# Mutating a nanobody against an elapid DUF4939 domain-containing protein

The target, from a DUF4939 domain-containing protein of Elapidae: IKGMGKKGGSSRPGAPVGAIARRRRTPKVPPLEVKYGGDPKELGFFLAQVWNHMEEYGEDFSSEAAKVRCVTRALEGTAAKWMVTLHNDNDPLLMNYDLFMTRLQGWIE

The starting nanobody: QLQLVESGGGLVQAGGSMRLSCAASRNILLHVMGWHRQAPGKQRELVAKIFQPNARYADSVKGRFTISRDNTKNTVYLQMNSLKVEDTAVYYCAAKRVFGTETYWGQGTQVTVSS

Modelled complex:
């Protein structure tokens, strides 16, 4: 929940007074409701769902990596195997949403 | 090269309707298709865009304009209803791969709304 704007002006890091347990940020962005297994015939529909999701919620993600994770959670089958390879290699695509999606799109066709 | 050819523009009285068409020379299945317009002395602005079947609109045209596409004909349409004089502009069709950087443009079609 976003506080009522009373973020004092202090930008000092360090030990704040009364080290108060931070409220865990709740996700604002719902997950994608579709899965994609790698079938080229289904790529267009999958990309349309991703595009619409990012047009609606893209500004609510905390990072480029968070956008990538949103998409990778929807991958199955052969597409998931490709994604696991990226993960094992610590591939920087996992931190760059636009490049990741370009590579995924190009991987299929 | 993706080529885009607009048609359907012309002169129409305020309150009237007009439909623009944009024929693409190649498959547009994985392209975000859009219509932009440029009035004299103004910057080109987005009017509407669509990617299977999801569409987005500029606030100034919401409720009056509808973008649609027919992927089997590689054609995109802009249905414009309740036209106003301020809708007068050159309308351009645009295409961009859904996750890409290159944008292809048509040559534009003039729409003139008279009072």
């Amino acid at each position: 929940i976003k506080g009522m704007g009373k973020k004092g002006g202090s930008s000092r890091p360090g030990a704040p007074v009364g080290a108060i347990a931070r409220r865990r940020r709740t996700p604002k962005v719902p997950p994608l409701e579709v899965k994609y297994g790698g079938d080229p015939k289904e790529l267009g529909f999958f990309l349309a769902q991703v595009w619409n999701h990012m047009e609606e919620y893209g500004e609510d993600f905390s990072s480029e990596a968070a956008k990538v994770r949103c998409v990778t959670r929807a991958l199955e089958g052969t597409a998931a195997k490709w994604m696991v390879t990226l993960h094992n290699d610590n591939d920087p695509l996992l931190m760059n949403y636009d490049l990741f999606m370009t590579r995924l799109q190009g991987w299929i066709e | 090269q993706l080529q885009l050819v607009e048609s359907g523009g012309g002169l129409v009285q305020a309150g009237g309707s007009m439909r623009l068409s944009c024929a693409a020379s190649r498959n547009i299945l994985l392209h975000v298709m859009g219509w932009h317009r440029q009035a004299p002395g103004k910057q080109r602005e987005l009017v509407a865009k669509i990617f299977q079947p999801n569409a987005r609109y500029a606030d100034s045209v919401k409720g009056r304009f509808t973008i649609s596409r027919d992927n089997t004909k590689n054609t995109v349409y802009l249905q414009m209803n309740s036209l106003k004089v301020e809708d007068t502009a050159v309308y351009y069709c645009a295409a961009k791969r859904v996750f890409g950087t290159e944008t292809y443009w048509g040559q534009g079609t003039q729409v003139t709304v008279s009072s």

The site was a mostly helical surface around target Trp51. From the nanobody, Val32 in CDR1, Lys49, Phe51 and Asn54 in CDR2, and Val98 and Phe99 in CDR3 all lay against that tryptophan. Binder Lys49 and Arg56 formed salt bridges with target Glu55 and Glu56, respectively. Residues are numbered sequentially along each chain, not by an antibody scheme.

All structures and binding effects were computed, and none was tested by experiment. Each step began from the best design so far, which we will call the parent, and was compared with it.

## Step 1: Gln52 to Ile

Changing binder Gln52 to Ile left predicted affinity about the same, so the parent stayed. The CDR2 glutamine had only grazed target Gly44 and Ala48, whereas isoleucine settled against both. Binder Arg56, however, lost its packing with target Glu55, and the gain and loss may have cancelled.

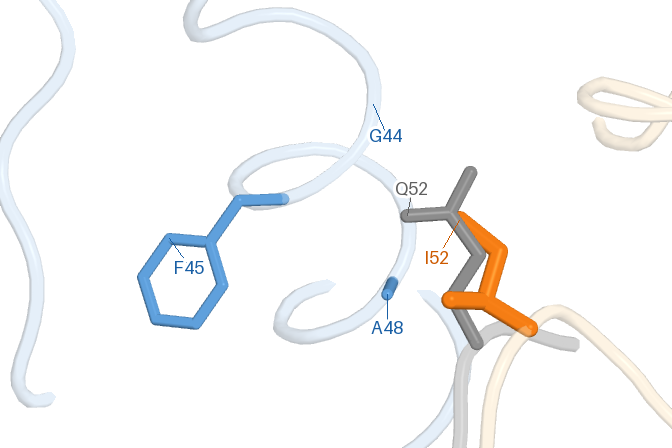
Binder Gln52 to Ile beside target Gly44, Phe45 and Ala48, with the old side chain gray, the new one orange and the target blue. These views use one predicted model apiece and draw its polar contacts as dashes; the text follows the consensus of the predictions, so the two can differ.

## Step 2: Phe51 to Leu, Gln52 to Val and Arg56 to Lys

Together, Phe51 to Leu, Gln52 to Val and Arg56 to Lys in CDR2 were predicted to weaken binding. They removed an aromatic ring from target Leu47, Ala48 and Trp51, and an arginine that had bonded to target Asn52 and Glu56. The variant could not be placed reliably, and no single mutation could take the blame.

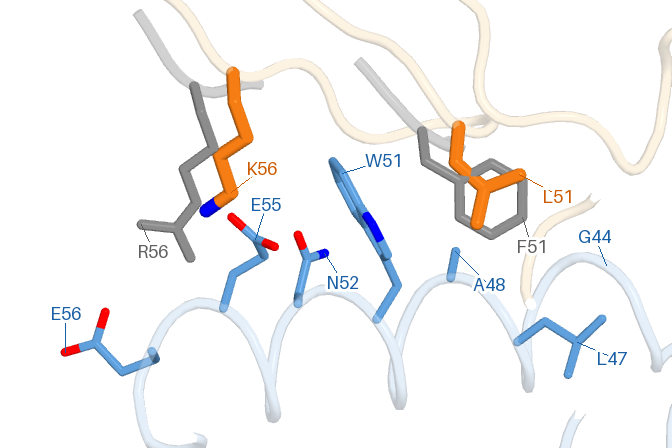
Binder Arg56 to Lys and Phe51 to Leu, with target Leu47, Ala48, Trp51, Asn52 and Glu56.

## Step 3: Arg56 to Ser

With binder Arg56 changed to Ser, predicted affinity was lower. Arginine had hydrogen-bonded to target Asn52, rested on Glu55 and paired with the charge of Glu56. No dependable pose emerged, but a short, neutral serine probably could not do those jobs.

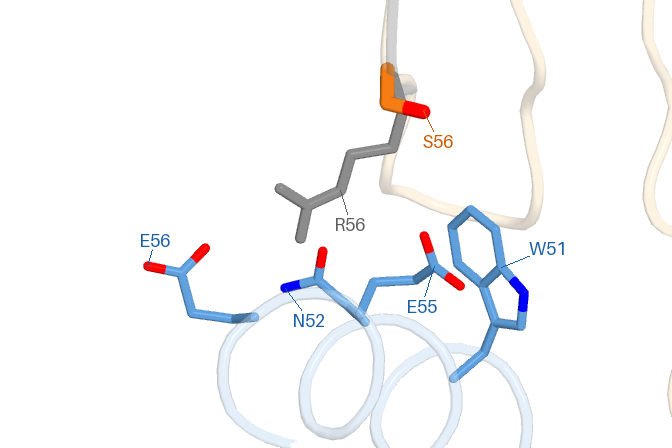
Binder Arg56 to Ser, laid onto the parent's pose, near target Trp51, Asn52, Glu55 and Glu56.

## Step 4: Phe51 to Tyr, Asn54 to Asp and Arg97 to Lys

The binder mutations Phe51 to Tyr, Asn54 to Asp and Arg97 to Lys were jointly predicted to impair binding. The first added a hydroxyl at a nonpolar contact, the second put a charge where asparagine had met target Trp51 and Asn52, and the third altered a CDR3 residue that skimmed target Gln105. Burying polar groups may have been costly, but with the pose uncertain, the cause stayed open.

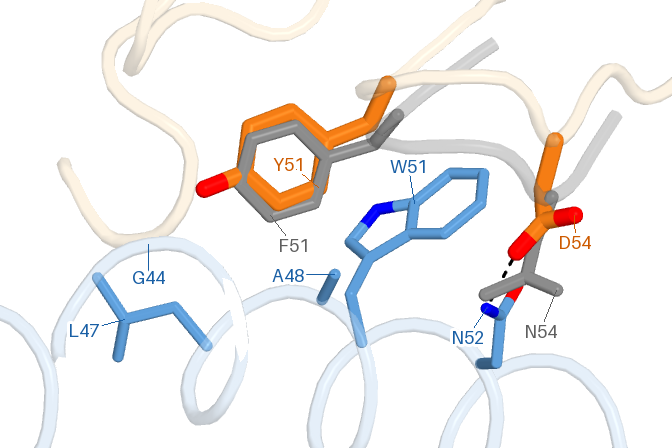
Binder Phe51 to Tyr and Asn54 to Asp, with target Leu47, Ala48, Trp51 and Asn52.

## Step 5: Phe51 to Lys

A nanobody carrying Phe51 to Lys was predicted to bind more weakly. The ring had covered target Leu47, Ala48 and Trp51, a hydrophobic patch with no acid to balance a lysine. That mismatch was a plausible reason, though the new contacts could not be established.

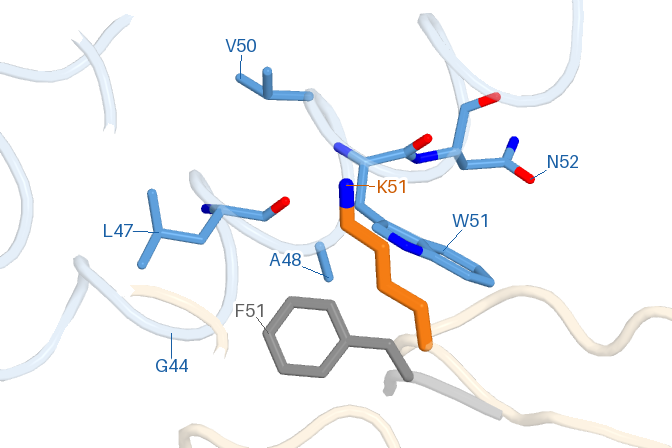
Binder Phe51 to Lys, superimposed on the parent's pose, facing target Leu47, Ala48, Val50 and Trp51.

## Step 6: Leu29 to Asp

Mutating Leu29 to Asp in CDR1 was predicted to strengthen binding, and the variant became the parent. Neither residue kept a steady contact with the target, so the contacts at this position did not explain the gain.

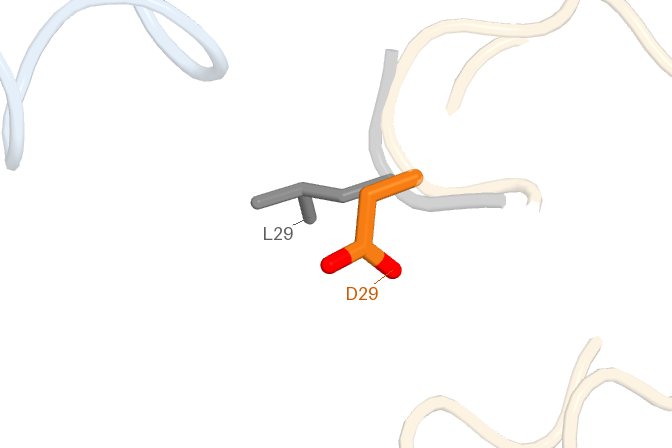
Binder Leu29 to Asp, with no target residue close enough to be drawn.

## Step 7: Arg97 to His

Arg97 to His in CDR3 was predicted to destabilize the complex greatly. In the new parent, this arginine formed a salt bridge with target Glu109. Histidine, being shorter and mostly uncharged, probably could not sustain the pairing, and the variant had no trustworthy pose.

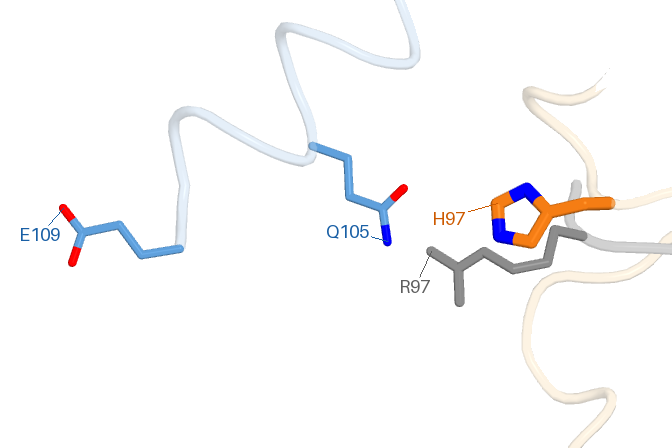
Binder Arg97 to His, next to target Gln105 and Glu109.

## Step 8: Arg56 to Tyr

Predicted affinity fell when binder Arg56 was changed to Tyr. Arginine had lain along target Trp51 and Glu55, hydrogen-bonded to the backbone and side chain of Asn52, and bridged to Glu56. The variant's placement was uncertain, but a neutral ring seemed a poor substitute for that charged network.

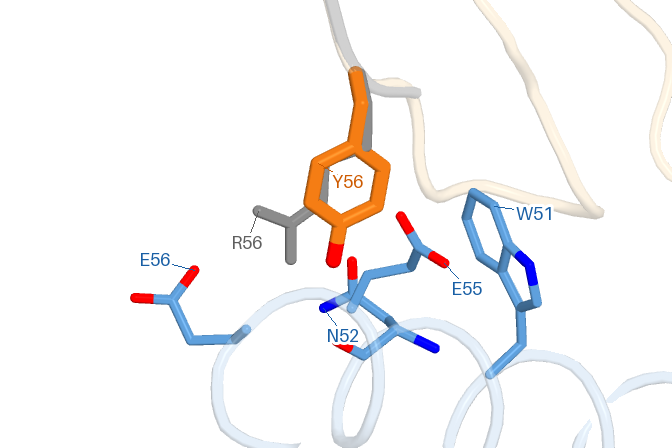
Binder Arg56 to Tyr, laid onto the parent's pose, with target Trp51, Asn52, Glu55 and Glu56.

## Step 9: Phe51 to Lys

Binder Phe51 to Lys, now made in the parent carrying Asp29, was predicted to weaken binding severely. Again the ring's contacts with target Leu47, Ala48 and Trp51 gave way to an unresolved pose. Seeing this in both backgrounds supported the inference that a charge did not suit the patch.

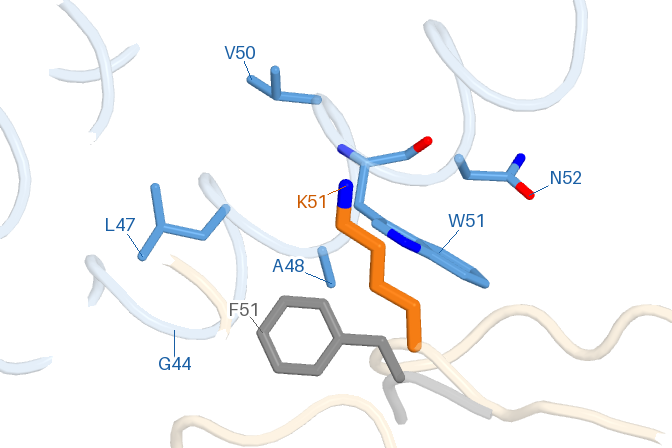
Binder Phe51 to Lys, overlaid on the parent's pose, among target Leu47, Ala48, Val50 and Trp51.

## Step 10: Val98 to Gly

With Val98 changed to Gly in CDR3, the nanobody was predicted to bind far more tightly, and the mutation was carried forward. Valine had leaned on target Trp51, while glycine instead made a backbone hydrogen bond to target Gln105. Binder Arg97 also gained packing against that glutamine, and binder Pro53 against target Phe45. Removing a branched side chain may have freed the loop to fit the helices more closely.

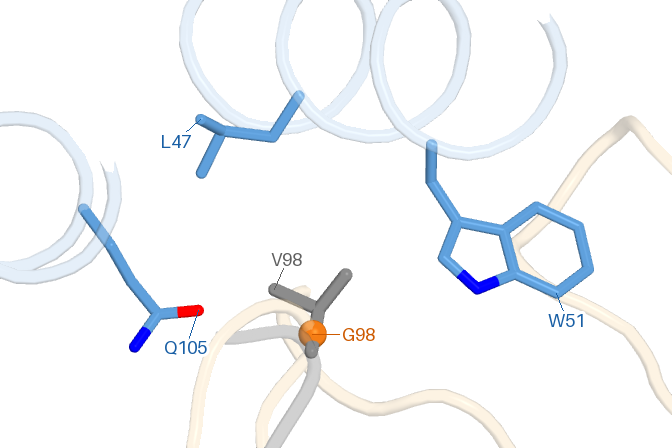
Binder Val98 to Gly, near target Leu47, Trp51 and Gln105.

## Step 11: Val32 to Ile

Val32 to Ile in CDR1 gave a much lower predicted affinity. Both side chains touched target Trp51, but binder Phe99 lost its contact with target Val50. One extra carbon may have been enough to crowd the tryptophan and disturb the neighbouring CDR3 packing.

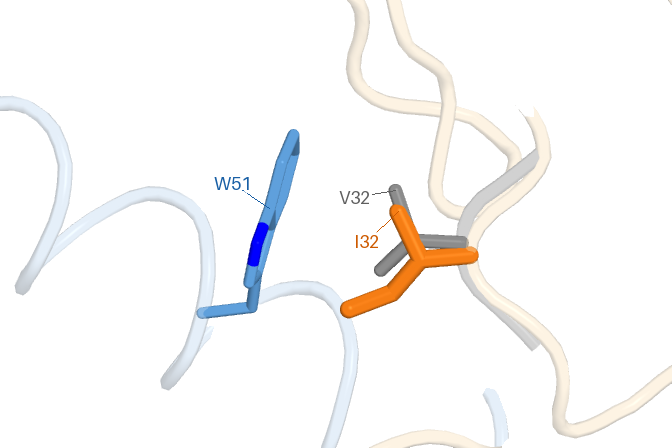
Binder Val32 to Ile, beside target Trp51.

## Step 12: Asn54 to Ser

Changing binder Asn54 to Ser was predicted to impair binding sharply. In this parent, asparagine hydrogen-bonded to target Gln49 and the backbone of Ala48, and lay against Trp51 and Asn52. Serine kept only the Asn52 contact, apparently lacking the reach for the rest.

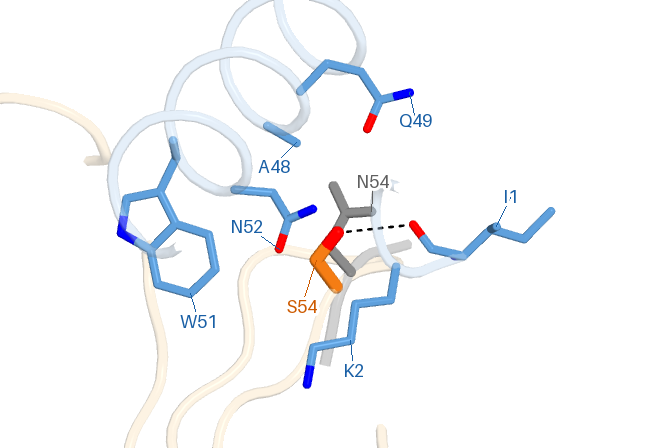
Binder Asn54 to Ser, with target Ala48, Gln49, Trp51 and Asn52.

## Step 13: Gly98 to Tyr

Binder Gly98 to Tyr was predicted to destabilize the complex substantially. The ring found target Leu47 and Trp51, and binder Arg56 added packing with target Glu56. But the backbone hydrogen bond from position 98 to target Gln105 disappeared, binder Arg97 came off that glutamine, and binder Phe99 lost target Val50 and Trp51. Like valine before it, tyrosine seemed to obstruct a better arrangement of the loop.

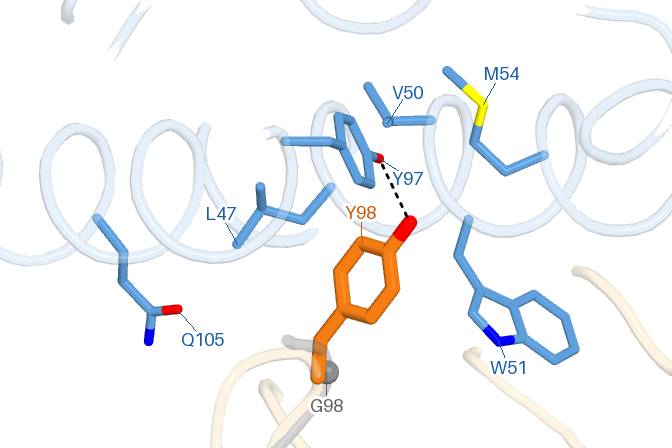
Binder Gly98 to Tyr, among target Leu47, Val50, Trp51 and Gln105.

## Step 14: Asn54 to Tyr

Predicted affinity was essentially unchanged by binder Asn54 to Tyr, and the parent was retained. Tyrosine gave up asparagine's hydrogen bonds but spread across target Ala48, Gln49, Trp51 and Asn52. Broad packing may have made up for the lost bonds, which serine had been too small to do.

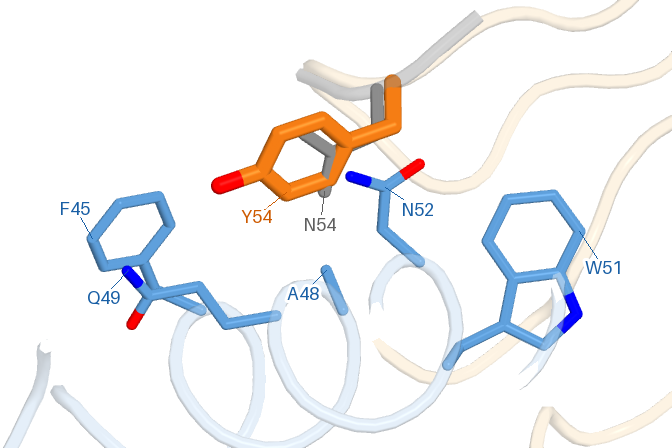
Binder Asn54 to Tyr, alongside target Phe45, Ala48, Gln49, Trp51 and Asn52.

## Step 15: Leu30 to Val

Shortening Leu30 to Val in CDR1 was predicted to weaken binding. Both residues made only glancing contact with target Gly44, Leu47 and Gln105, so the contacts offered no clear explanation.

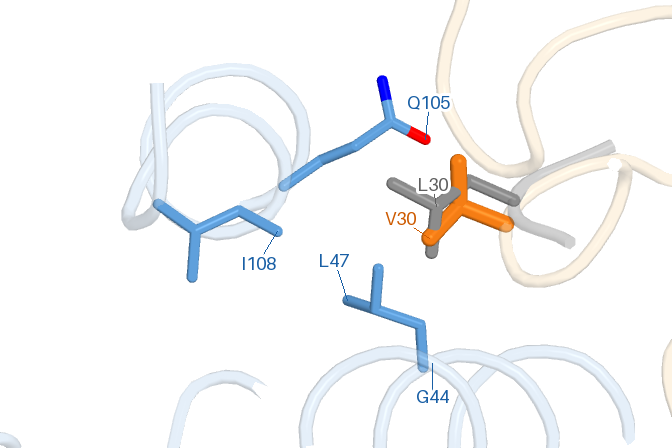
Binder Leu30 to Val, near target Gly44, Leu47, Gln105 and Ile108.

## Step 16: Phe99 to Tyr

After Phe99 to Tyr in CDR3, the nanobody was predicted to bind far more weakly. Phenylalanine had nestled among target Leu47, Val50, Trp51, Tyr97 and Met101, its backbone hydrogen-bonded to Thr102 and Gln105. The variant yielded no reliable pose, and this largely nonpolar pocket probably lacked room or a partner for the added hydroxyl.

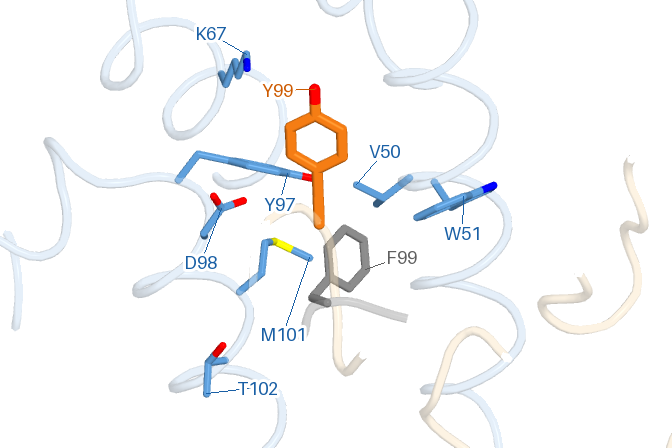
Binder Phe99 to Tyr, with target Val50, Trp51, Tyr97, Met101 and Thr102.

## Step 17: Arg56 to Lys

On its own, binder Arg56 to Lys lowered predicted affinity. Lysine still touched target Trp51 and hydrogen-bonded to Asn52, but lost the bond to that residue's backbone, the packing with Glu55 and the salt bridge with Glu56. Positive charge alone appeared insufficient, perhaps because arginine's broad guanidinium group could engage several partners at once.

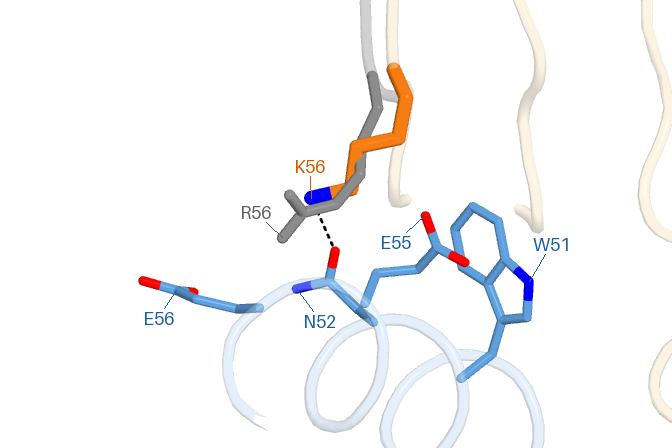
Binder Arg56 to Lys, facing target Trp51, Asn52, Glu55 and Glu56.

## Step 18: Pro53 to Val, Asn54 to Phe and Thr103 to Ile

Combining Pro53 to Val and Asn54 to Phe in CDR2 with Thr103 to Ile in CDR3 was predicted to improve binding, and all three entered the parent. Phenylalanine traded asparagine's hydrogen bonds for packing across target Phe45, Ala48, Gln49, Trp51 and Asn52. Valine lost proline's contact with target Phe45, and binder position 103 had no steady partner before or after.

The pose also shifted, and binder Gln52 came to rest against target Gly44 and Ala48. Wider aromatic coverage was a plausible contributor, but no variant isolated it, and tyrosine alone at position 54 had been neutral.

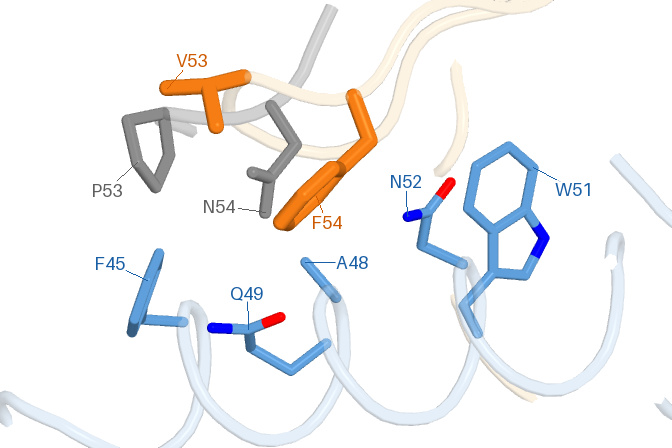
Binder Asn54 to Phe and Pro53 to Val, with target Phe45, Ala48, Gln49, Trp51 and Asn52.

## Step 19: Ala55 to Ser

Ala55 to Ser in CDR2 made no appreciable difference to predicted affinity and was not kept. Neither residue engaged the target consistently, so the hydroxyl presumably had little to add or disturb.

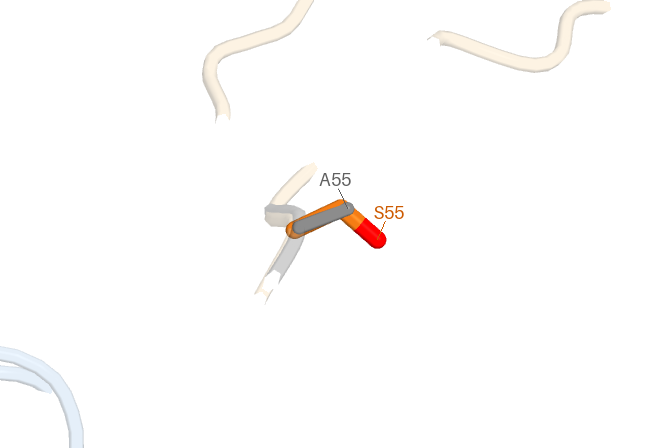
Binder Ala55 to Ser, with no target residue near enough to be shown.

## The design with Asp29, Val53, Phe54, Gly98 and Ile103

The best design overall came from step 18: QLQLVESGGGLVQAGGSMRLSCAASRNIDLHVMGWHRQAPGKQRELVAKIFQVFARYADSVKGRFTISRDNTKNTVYLQMNSLKVEDTAVYYCAAKRGFGTEIYWGQGTQVTVSS

It carried Leu29 to Asp, Pro53 to Val, Asn54 to Phe, Val98 to Gly and Thr103 to Ile, and was predicted to bind far more tightly than the starting nanobody. Its confidently modelled interface also included the start of the target chain, where binder Val32 and Lys96 met target Ile1, and framework His36 met target Met4.

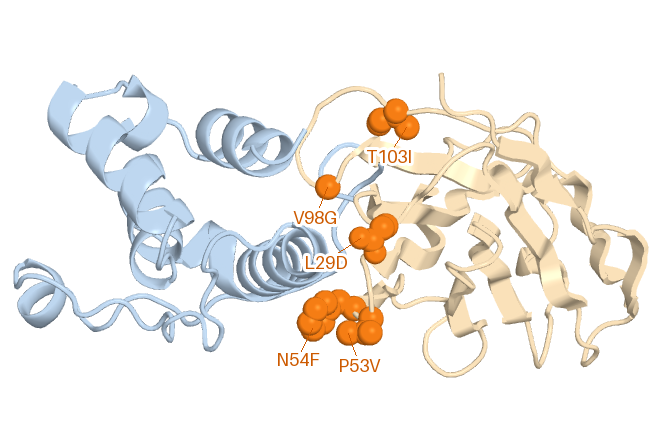
The whole final complex, with the target pale blue, the binder pale orange and the side chains that differ from the start as orange spheres.

## What this target wanted from a binder

The predictions favored phenylalanines at binder positions 51 and 99, against the hydrophobic surface around target Leu47 and Trp51. At the acidic edges they favored arginines, with binder Arg56 reaching target Asn52 and Glu56, and binder Arg97 reaching target Glu109. Binder Lys49 also paired with target Glu55, but was never varied.

At binder position 98, glycine was preferred to valine or tyrosine, probably because it let the backbone approach target Gln105. Position 54 accepted either asparagine's hydrogen bonds or a broad aromatic ring, and aspartate was preferred to leucine at position 29 for reasons the contacts did not reveal.

The predictions argued against a charged lysine at binder position 51, a ring hydroxyl at 99, a small serine at 54, and every replacement tried for Arg56 or Arg97. They also favored keeping binder Leu30 and Val32, where even one carbon fewer or more, respectively, lowered predicted affinity.